Scientist: A phenylalanine sits on a strand of our target, in a patch it shares with methionines, valines and charged loops. The protein is a DUF2141 domain-containing protein from Caulobacter, and the starting design is an 81-residue minibinder.

The target sequence is MTLSKTLLAGLALAVLAAAPAARAQEALGDLTLSFPGLATKSGKVMIAVYDSAQGWAAGKAVRVAMAPASDSEPSAKIPALPTGTYAVRVFQDVDGDGKMSKNPFGLPTEPYGFSRDAMGQMGPPTFDDAAFEVKAGANAQTLHLK

The binder starts as MEYELFLYDPDNFDDPETYTFNKKEIKDIEKLIEDFYEESKPTGGLFIIRDKETGKVLYEYQALKDDDEDWEKFKDFIKNL

Predicted complex (target, then binder):
């Protein structure tokens, strides 16, 4: 019963040198958006990419892009997105005035759409309704404007 | 002759900043696009130049990381309006 008293004094100096934290390199995905079946080839598809429900609700995108509507299958590339969850809003700027045209009730009068072809019940869809994953490497999404 | 400049940023995508300018104001526009370029590079901010009278799009530019050559071309276009 006397063997345990001498062992406690020698090991209190265990090394506190932590290895440097390994730097995690952020994985990146490239997103290609395609817009088949535009009713008109005029103007451009204007694109906003969101990475959160908060940004979606506040209108704070993390990327913007555009695609010429005149192509047979309009598309846009959004490179180097951190992997994660995203949602996309698009409208077609048909008359080239740079703005989303709206009627007096605030509803879009130019073609528009959301990722996953999401639709809201009594208004625009939520972020979660439109959300998709961006993984490392190539990612593709198709949106239909109406 | 007047031109329009549209600046699309992530915060006001559906109602971009719009500026009307003429050749006498090019130096002011050069300053404005430089500031917006530095601010919008991480997000891919968009620049559209249009002839105000005809509505013709004269130039389209997207600020992207590592796009210095295309940025210099856009600045040169503005300088020579």
């Amino acid at each position: 019963m006397t063997l345990s008293k001498t062992l406690l004094a020698g090991l209190a100096l265990a090394v506190l040198a932590a290895a440097p934290a390994a730097r995690a390199q952020e994985a990146l995905g490239d997103l290609t958006l395609s817009f088949p079946g535009l009713a008109t080839k005029s103007g451009k598809v204007m694109i906003a990419v969101y990475d959160s429900a908060q940004g979606w609700a506040a209108g704070k995108a993390v990327r913007v892009a555009m695609a010429p509507a005149s192509d047979s299958e309009p598309s846009a590339k959004i490179p180097a997105l951190p992997t994660g969850t995203y949602a996309v809003r698009v409208f077609q700027d048909v008359d080239g005035d740079g703005k989303m045209s709206k009627n007096p009730f605030g509803l879009p009068t130019e073609p528009y759409g959301f990722s996953r072809d999401a639709m809201g019940q009594m208004g625009p869809p939520t972020f979660d309704d439109a959300a998709f994953e961006v993984k490392a490497g190539a990612n593709a999404q198709t949106l239909h404007l109406k | 002759m007047e031109y329009e400049l549209f600046l699309y940023d992530p915060d006001n995508f559906d109602d971009p900043e719009t500026y009307t300018f003429n050749k006498k104001e090019i130096k002011d526009i050069e300053k404005l696009i430089e500031d917006f370029y530095e601010e919008s590079k991480p997000t891919g901010g968009l620049f559209i130049i249009r002839d105000k009278e005809t509505g013709k799009v004269l130039y389209e530019y997207q600020a992207l990381k590592d796009d210095d050559e295309d940025w210099e071309k856009f600045k040169d276009f503005i300088k020579n309006l």

What kind of evidence do we have?

Colleague: Every structure and every binding outcome here is computed rather than measured. Each mutant is built on the best design so far, the incumbent, and compared with it.

Scientist: What does T43V do, in the binder's first helix?

Colleague: The starting design has no dependable placement on the target, so Thr43 has no assignable partners. The replacement is predicted to be neutral and is not kept. Exchanging a hydroxyl for a methyl leaves the placement uncertain.

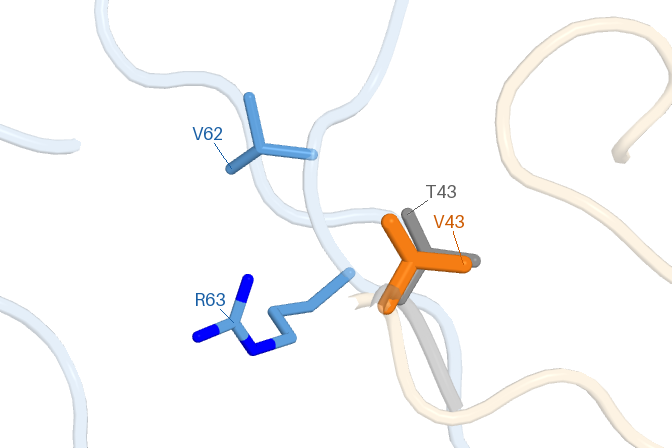
T43V near target Val62 and Arg63, with the old side chain in gray, the new one in orange and target residues in blue. Dashes in these pictures mark polar contacts in a single prediction; only those that persist from model to model count as bonds in the text.

Scientist: And Y8H/G44E/L46E, spanning the first strand, a loop and the third strand?

Colleague: None of the original residues has reliable contacts. Together the replacements are expected to reduce affinity. The mutant is more polar and still lacks a settled pose, and no single change can be blamed.

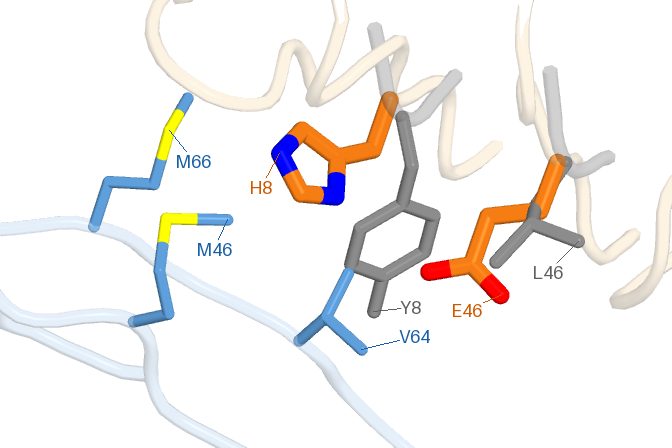
Y8H and L46E near target Met46, Val64 and Met66, with the old binder laid onto the new pose.

Scientist: What about reversing a charge on the fourth strand with E60R?

Colleague: Glu60 has no established partner, and the reversal is predicted to be deleterious. Arginine finds no clear contacts either, though positive charge may be unwelcome here.

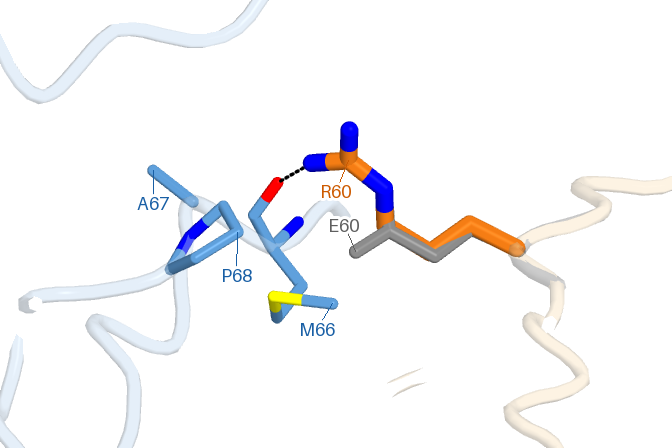
E60R beside target Met66, Ala67 and Pro68, with the old binder superimposed on the new pose.

Scientist: D15E keeps a loop's charge but adds a methylene. Does that matter?

Colleague: What Asp15 touches is unclear, but lengthening it is expected to reduce affinity. The docking remains too uncertain to say why.

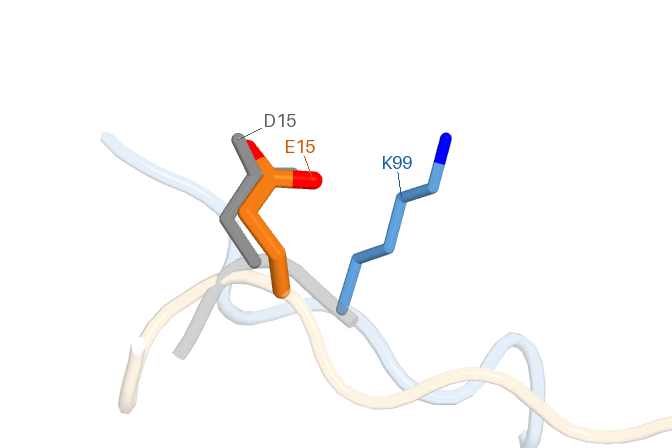
D15E shown with target Lys99.

Scientist: How does P16K fare, next door in the loop?

Colleague: Pro16 cannot be placed against the target yet. Lysine is predicted to be deleterious, with no trustworthy contacts. Losing the proline ring might loosen the loop.

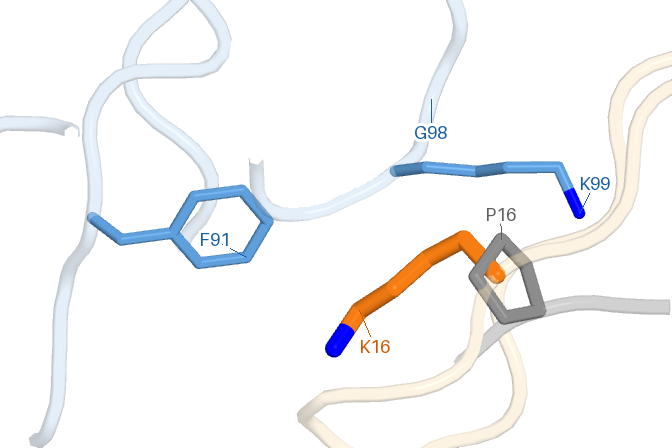
P16K with target Phe91, Gly98 and Lys99.

Scientist: And Q62N, which shortens an amide side chain on the fourth strand?

Colleague: Gln62 has no defined partner at this stage. The mutant is expected to reduce affinity, and its unresolved pose offers no explanation.

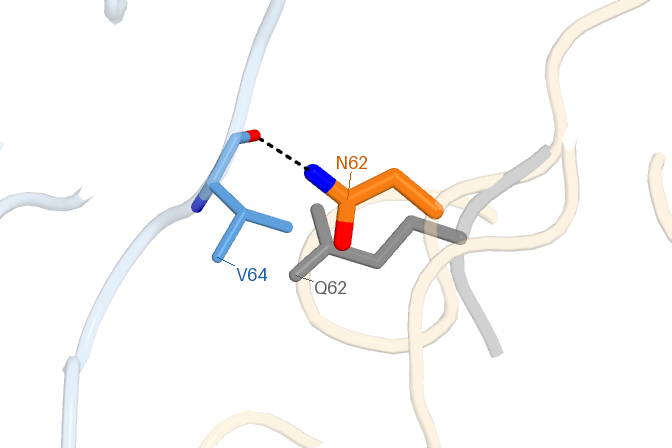
Q62N near target Val64, with the old binder laid onto the new pose.

Scientist: What happens with F13L, in the binder's loop?

Colleague: The partners of Phe13 are undetermined, and leucine is predicted to be deleterious. It stays hydrophobic but lacks the broad aromatic face, which may matter, although no reliable contacts show that.

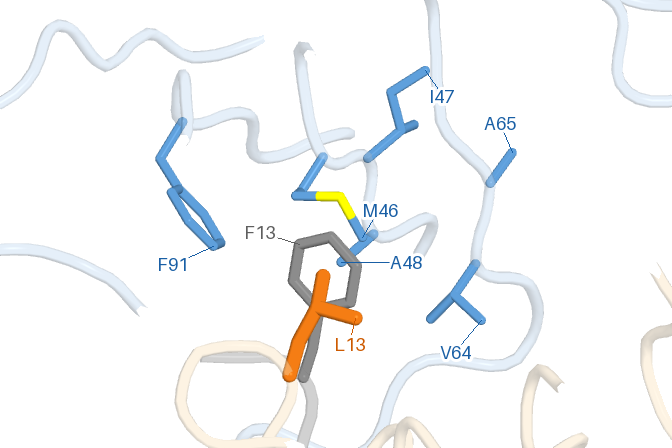
F13L among target Met46, Ile47, Ala48, Val64, Ala65 and Phe91.

Scientist: L46V trims a side chain on the third strand. What follows?

Colleague: Leu46 likewise has no assignable contacts. Valine is expected to reduce affinity. Its shorter reach could be responsible, but the binder's position is still in doubt.

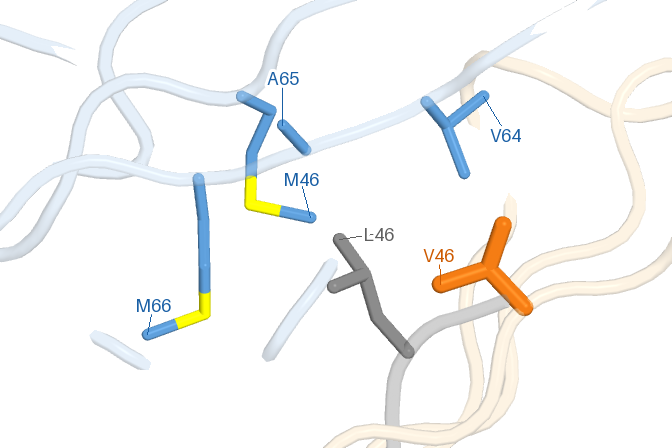
L46V with target Met46, Val64, Ala65 and Met66.

Scientist: What about putting an aromatic ring into the loop with D14Y?

Colleague: Nothing firm is known about what Asp14 touches. This replacement is predicted to be deleterious, and tyrosine yields no dependable pose to interpret.

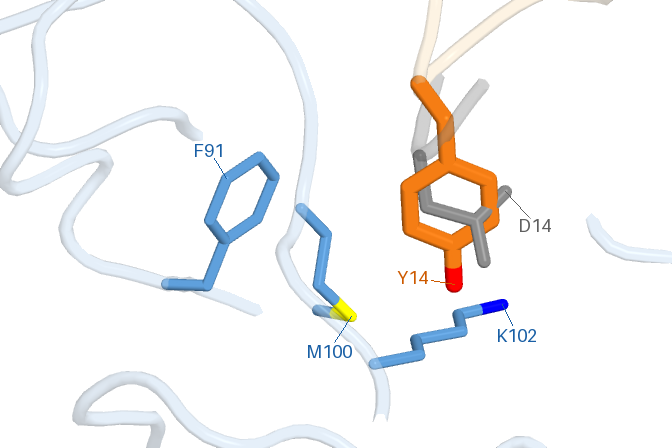
D14Y alongside target Phe91, Met100 and Lys102.

Scientist: And E60L, which makes that fourth-strand position hydrophobic?

Colleague: The starting design remains the incumbent, so Glu60 still has no clear partner. Leucine is expected to reduce affinity and leaves the docking unresolved. As with arginine, losing the negative charge may be the cost.

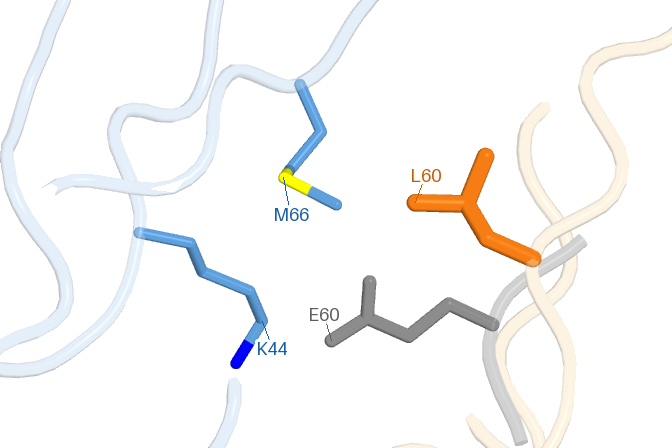
E60L shown with target Lys44 and Met66.

Scientist: And E60D, which shortens the acid at the same position?

Colleague: Against the same unplaced Glu60, aspartate is predicted to be beneficial, and this mutant becomes the incumbent. The binder now has a credible pose, with Asp60 resting against target Lys44 and Met66 and forming a salt bridge to the lysine. A short acid would explain the whole series: arginine and leucine lack the complementary charge, while glutamate may hold it less suitably.

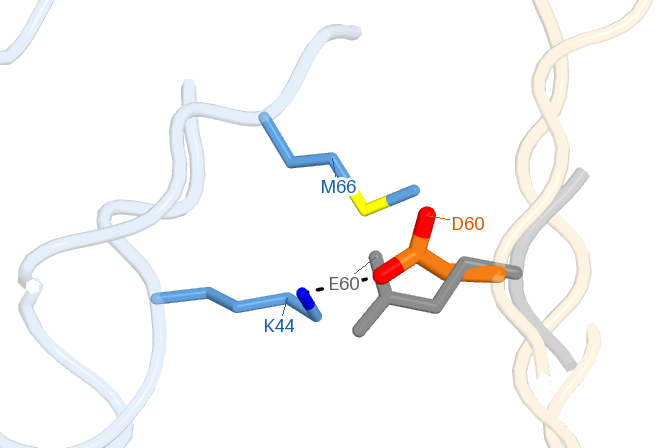
E60D shown with target Lys44 and Met66.

Scientist: What does the loop combination D11N/F13L/D15K do?

Colleague: In the incumbent, Asp11 and Asp15 form salt bridges with target Lys60 and Lys99, respectively. The binder's Phe13 nestles among target Met46, Ile47, Ala48, Val64 and Phe91. The combination is predicted to be strongly deleterious and is dropped. The defined pose disappears, plausibly because both acids facing lysines are removed while the hydrophobic anchor shrinks. Their shares cannot be separated, though F13L alone is also unfavorable in the starting design.

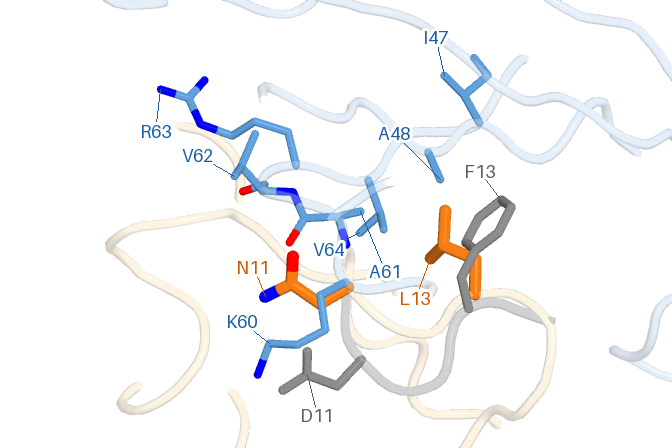
F13L and D11N near target Ile47, Ala48 and Lys60 through Val64, with the mutant laid onto the earlier design's pose.

Scientist: How about Y8I, on the first strand?

Colleague: Tyr8 lies against target Met46 and Gly98 and hydrogen-bonds to that glycine's backbone. Isoleucine is expected to enhance affinity greatly and is carried forward. Ile8 retains only the contact with Met46. Elsewhere, binder Val57 meets target Gly96, and binder Gln62 meets target Ala65. The binder also gives up contacts from Phe6 to target Gly98 and from Ile48 to target Met66, along with the salt bridge from Asp15 to target Lys99. Those exchanges do not readily explain so large a gain. Perhaps a smaller, beta-branched residue suits the strand and lets the binder settle differently.

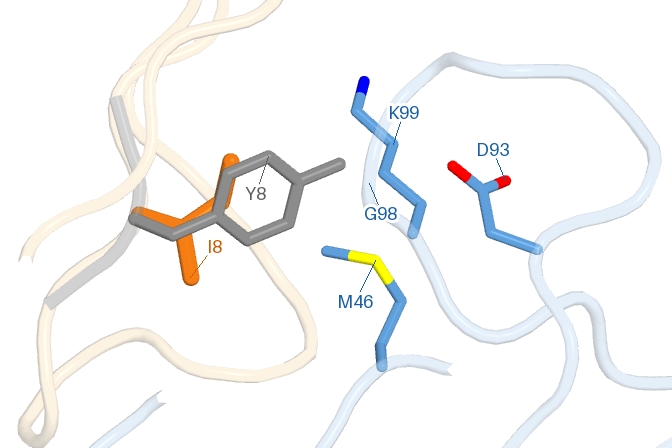
Y8I with target Met46, Asp93, Gly98 and Lys99.

Scientist: P10G/N22T/L32I changes two loop positions and one in the first helix. What is the result?

Colleague: Pro10 touches the target from Ala61 through Val64 and makes a backbone hydrogen bond with Ala61. The binder's Asn22 and Leu32 have no persistent target contacts. The set is predicted to be beneficial, so all three enter the incumbent. Gly10 keeps the hydrogen bond without proline's packing, while Thr22 and Ile32 still lack steady partners. Binder Thr43 gains contact with target Val62, and binder Ile8 leaves target Met46. The binder's Gln62 shifts its hydrogen bond along the target backbone from Val64 to Met66. Glycine may let the loop adjust, but the other replacements could act through the fold, so none earns sole credit.

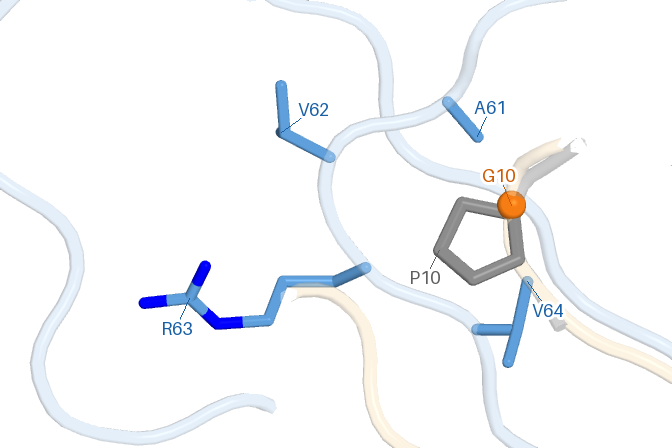
P10G beside target Ala61, Val62, Arg63 and Val64.

Scientist: What about K65N, in the loop after the fourth strand?

Colleague: Lys65 makes no lasting contact with the target. Asparagine is expected to enhance affinity and is retained. It hydrogen-bonds to the backbone of target Lys77, and neighboring binder Leu64 now lies against target Arg63, Ile78 and Pro79. The short, neutral amide probably helps secure this loop near positively charged target residues.

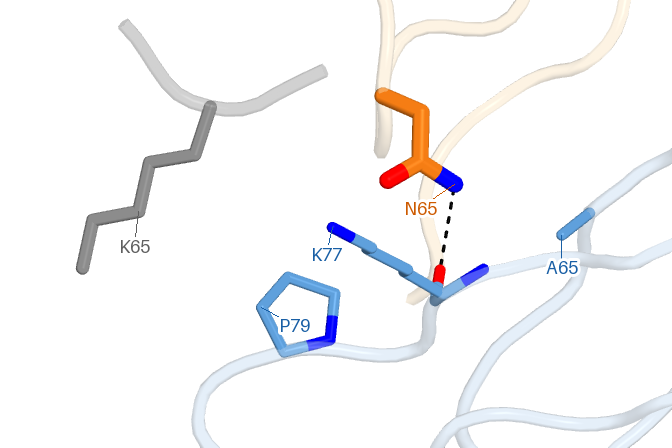
K65N with target Ala65, Lys77 and Pro79, with the old binder superimposed on the new pose.

Scientist: How does Q62D compare, back on the fourth strand?

Colleague: Gln62 touches target Met66 and hydrogen-bonds to its backbone. Aspartate is predicted to be neutral, so glutamine stays. Asp62 preserves both interactions and adds contact with target Ala65, while binder Leu64 loses target Ile78 and Pro79. Gain and loss may cancel. The similarly short asparagine fares worse in the starting design, so length alone gives no rule here.

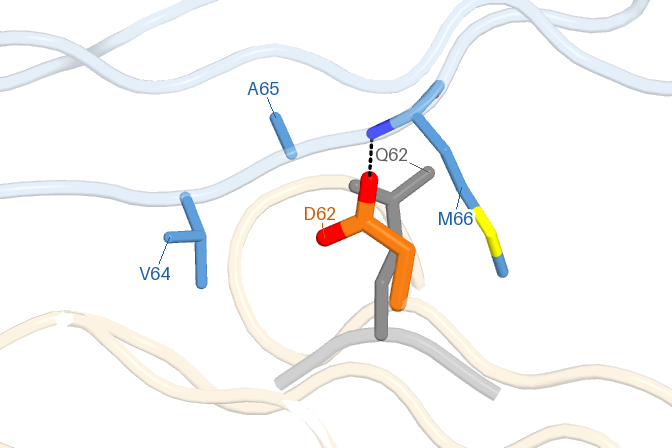
Q62D alongside target Val64, Ala65 and Met66.

Scientist: F6Y adds a hydroxyl on the first strand. What does it change?

Colleague: Phe6 rests against target Asp97. Tyrosine is expected to reduce affinity and is not adopted. It keeps that contact and reaches target Lys99. Meanwhile, binder Asn65 gains target Pro79, and binder Leu64 loses target Arg63. The hydroxyl may shed water without a compensating hydrogen bond, so touching more of the target need not help.

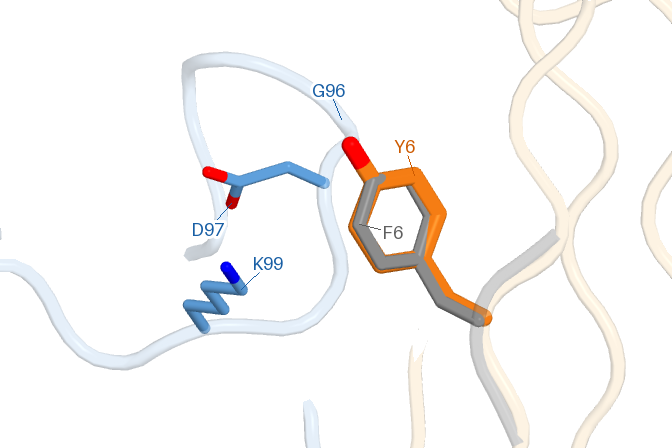
F6Y near target Gly96, Asp97 and Lys99.

Scientist: And G10E, which gives that loop position an acidic side chain?

Colleague: Gly10 shares a backbone hydrogen bond with target Ala61. Glutamate is predicted to be deleterious, so glycine remains. Glu10 keeps the bond and also presses against that alanine. Binder Ile48 and Asn65 gain contacts with target Gly96 and Pro79, respectively, but binder Leu64 again loses target Arg63. Both proline and glutamate offer more packing than glycine yet belong to less favored designs, which suggests that small size or backbone freedom matters more here.

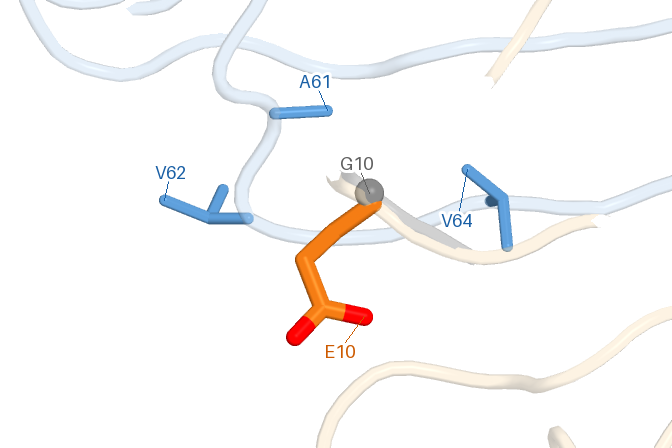
G10E with target Ala61, Val62 and Val64.

Scientist: Which design comes out best overall?

Colleague: It is the incumbent carrying Y8I/P10G/N22T/L32I/E60D/K65N. Together these replacements are expected to enhance affinity greatly over the start, and the interface is modelled with confidence.

Its sequence is MEYELFLIDGDNFDDPETYTFTKKEIKDIEKIIEDFYEESKPTGGLFIIRDKETGKVLYDYQALNDDDEDWEKFKDFIKNL

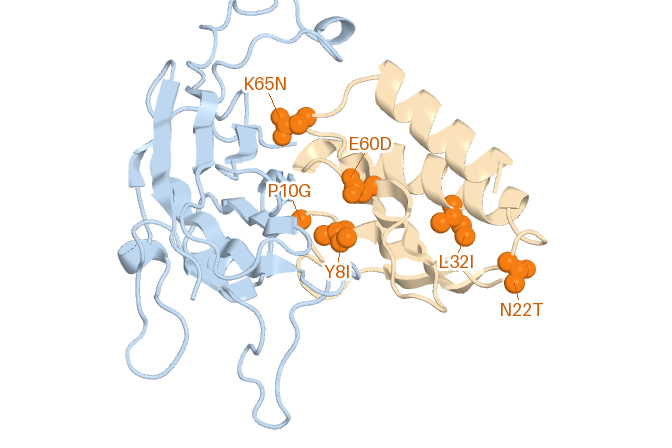
The whole final complex, with the target in pale blue, the binder in pale orange and side chains that differ from the start as orange spheres.

Scientist: So what does this target want from a binder?

Colleague: The predictions favor hydrophobic side chains against its strands. An aromatic binder Phe13 covers target Met46, Ile47, Ala48, Arg89 and Phe91, while binder Leu46 covers target Val64 through Met66. Around these, they favor short acids facing lysines, with binder Asp60 at target Lys44 and binder Asp11 at target Lys60.

They also favor hydrogen bonds to the target's backbone. Binder Gly10 and Thr43 use their own backbones to reach target Ala61 and Val64, while the polar binder residues Arg50, Gln62 and Asn65 bond to target Asp95, Met66 and Lys77, respectively. Binder position 8 prefers isoleucine to tyrosine, even though it ends without a steady target contact.

On the binder, the predictions argue against arginine or leucine at 60, shrinking Phe13 or Leu46, tyrosine at 6 and glutamate at 10. They also counsel caution from Asp14 through Pro16, although the single replacements there lack a reliable pose. Throughout, an added contact is no guarantee of better predicted affinity.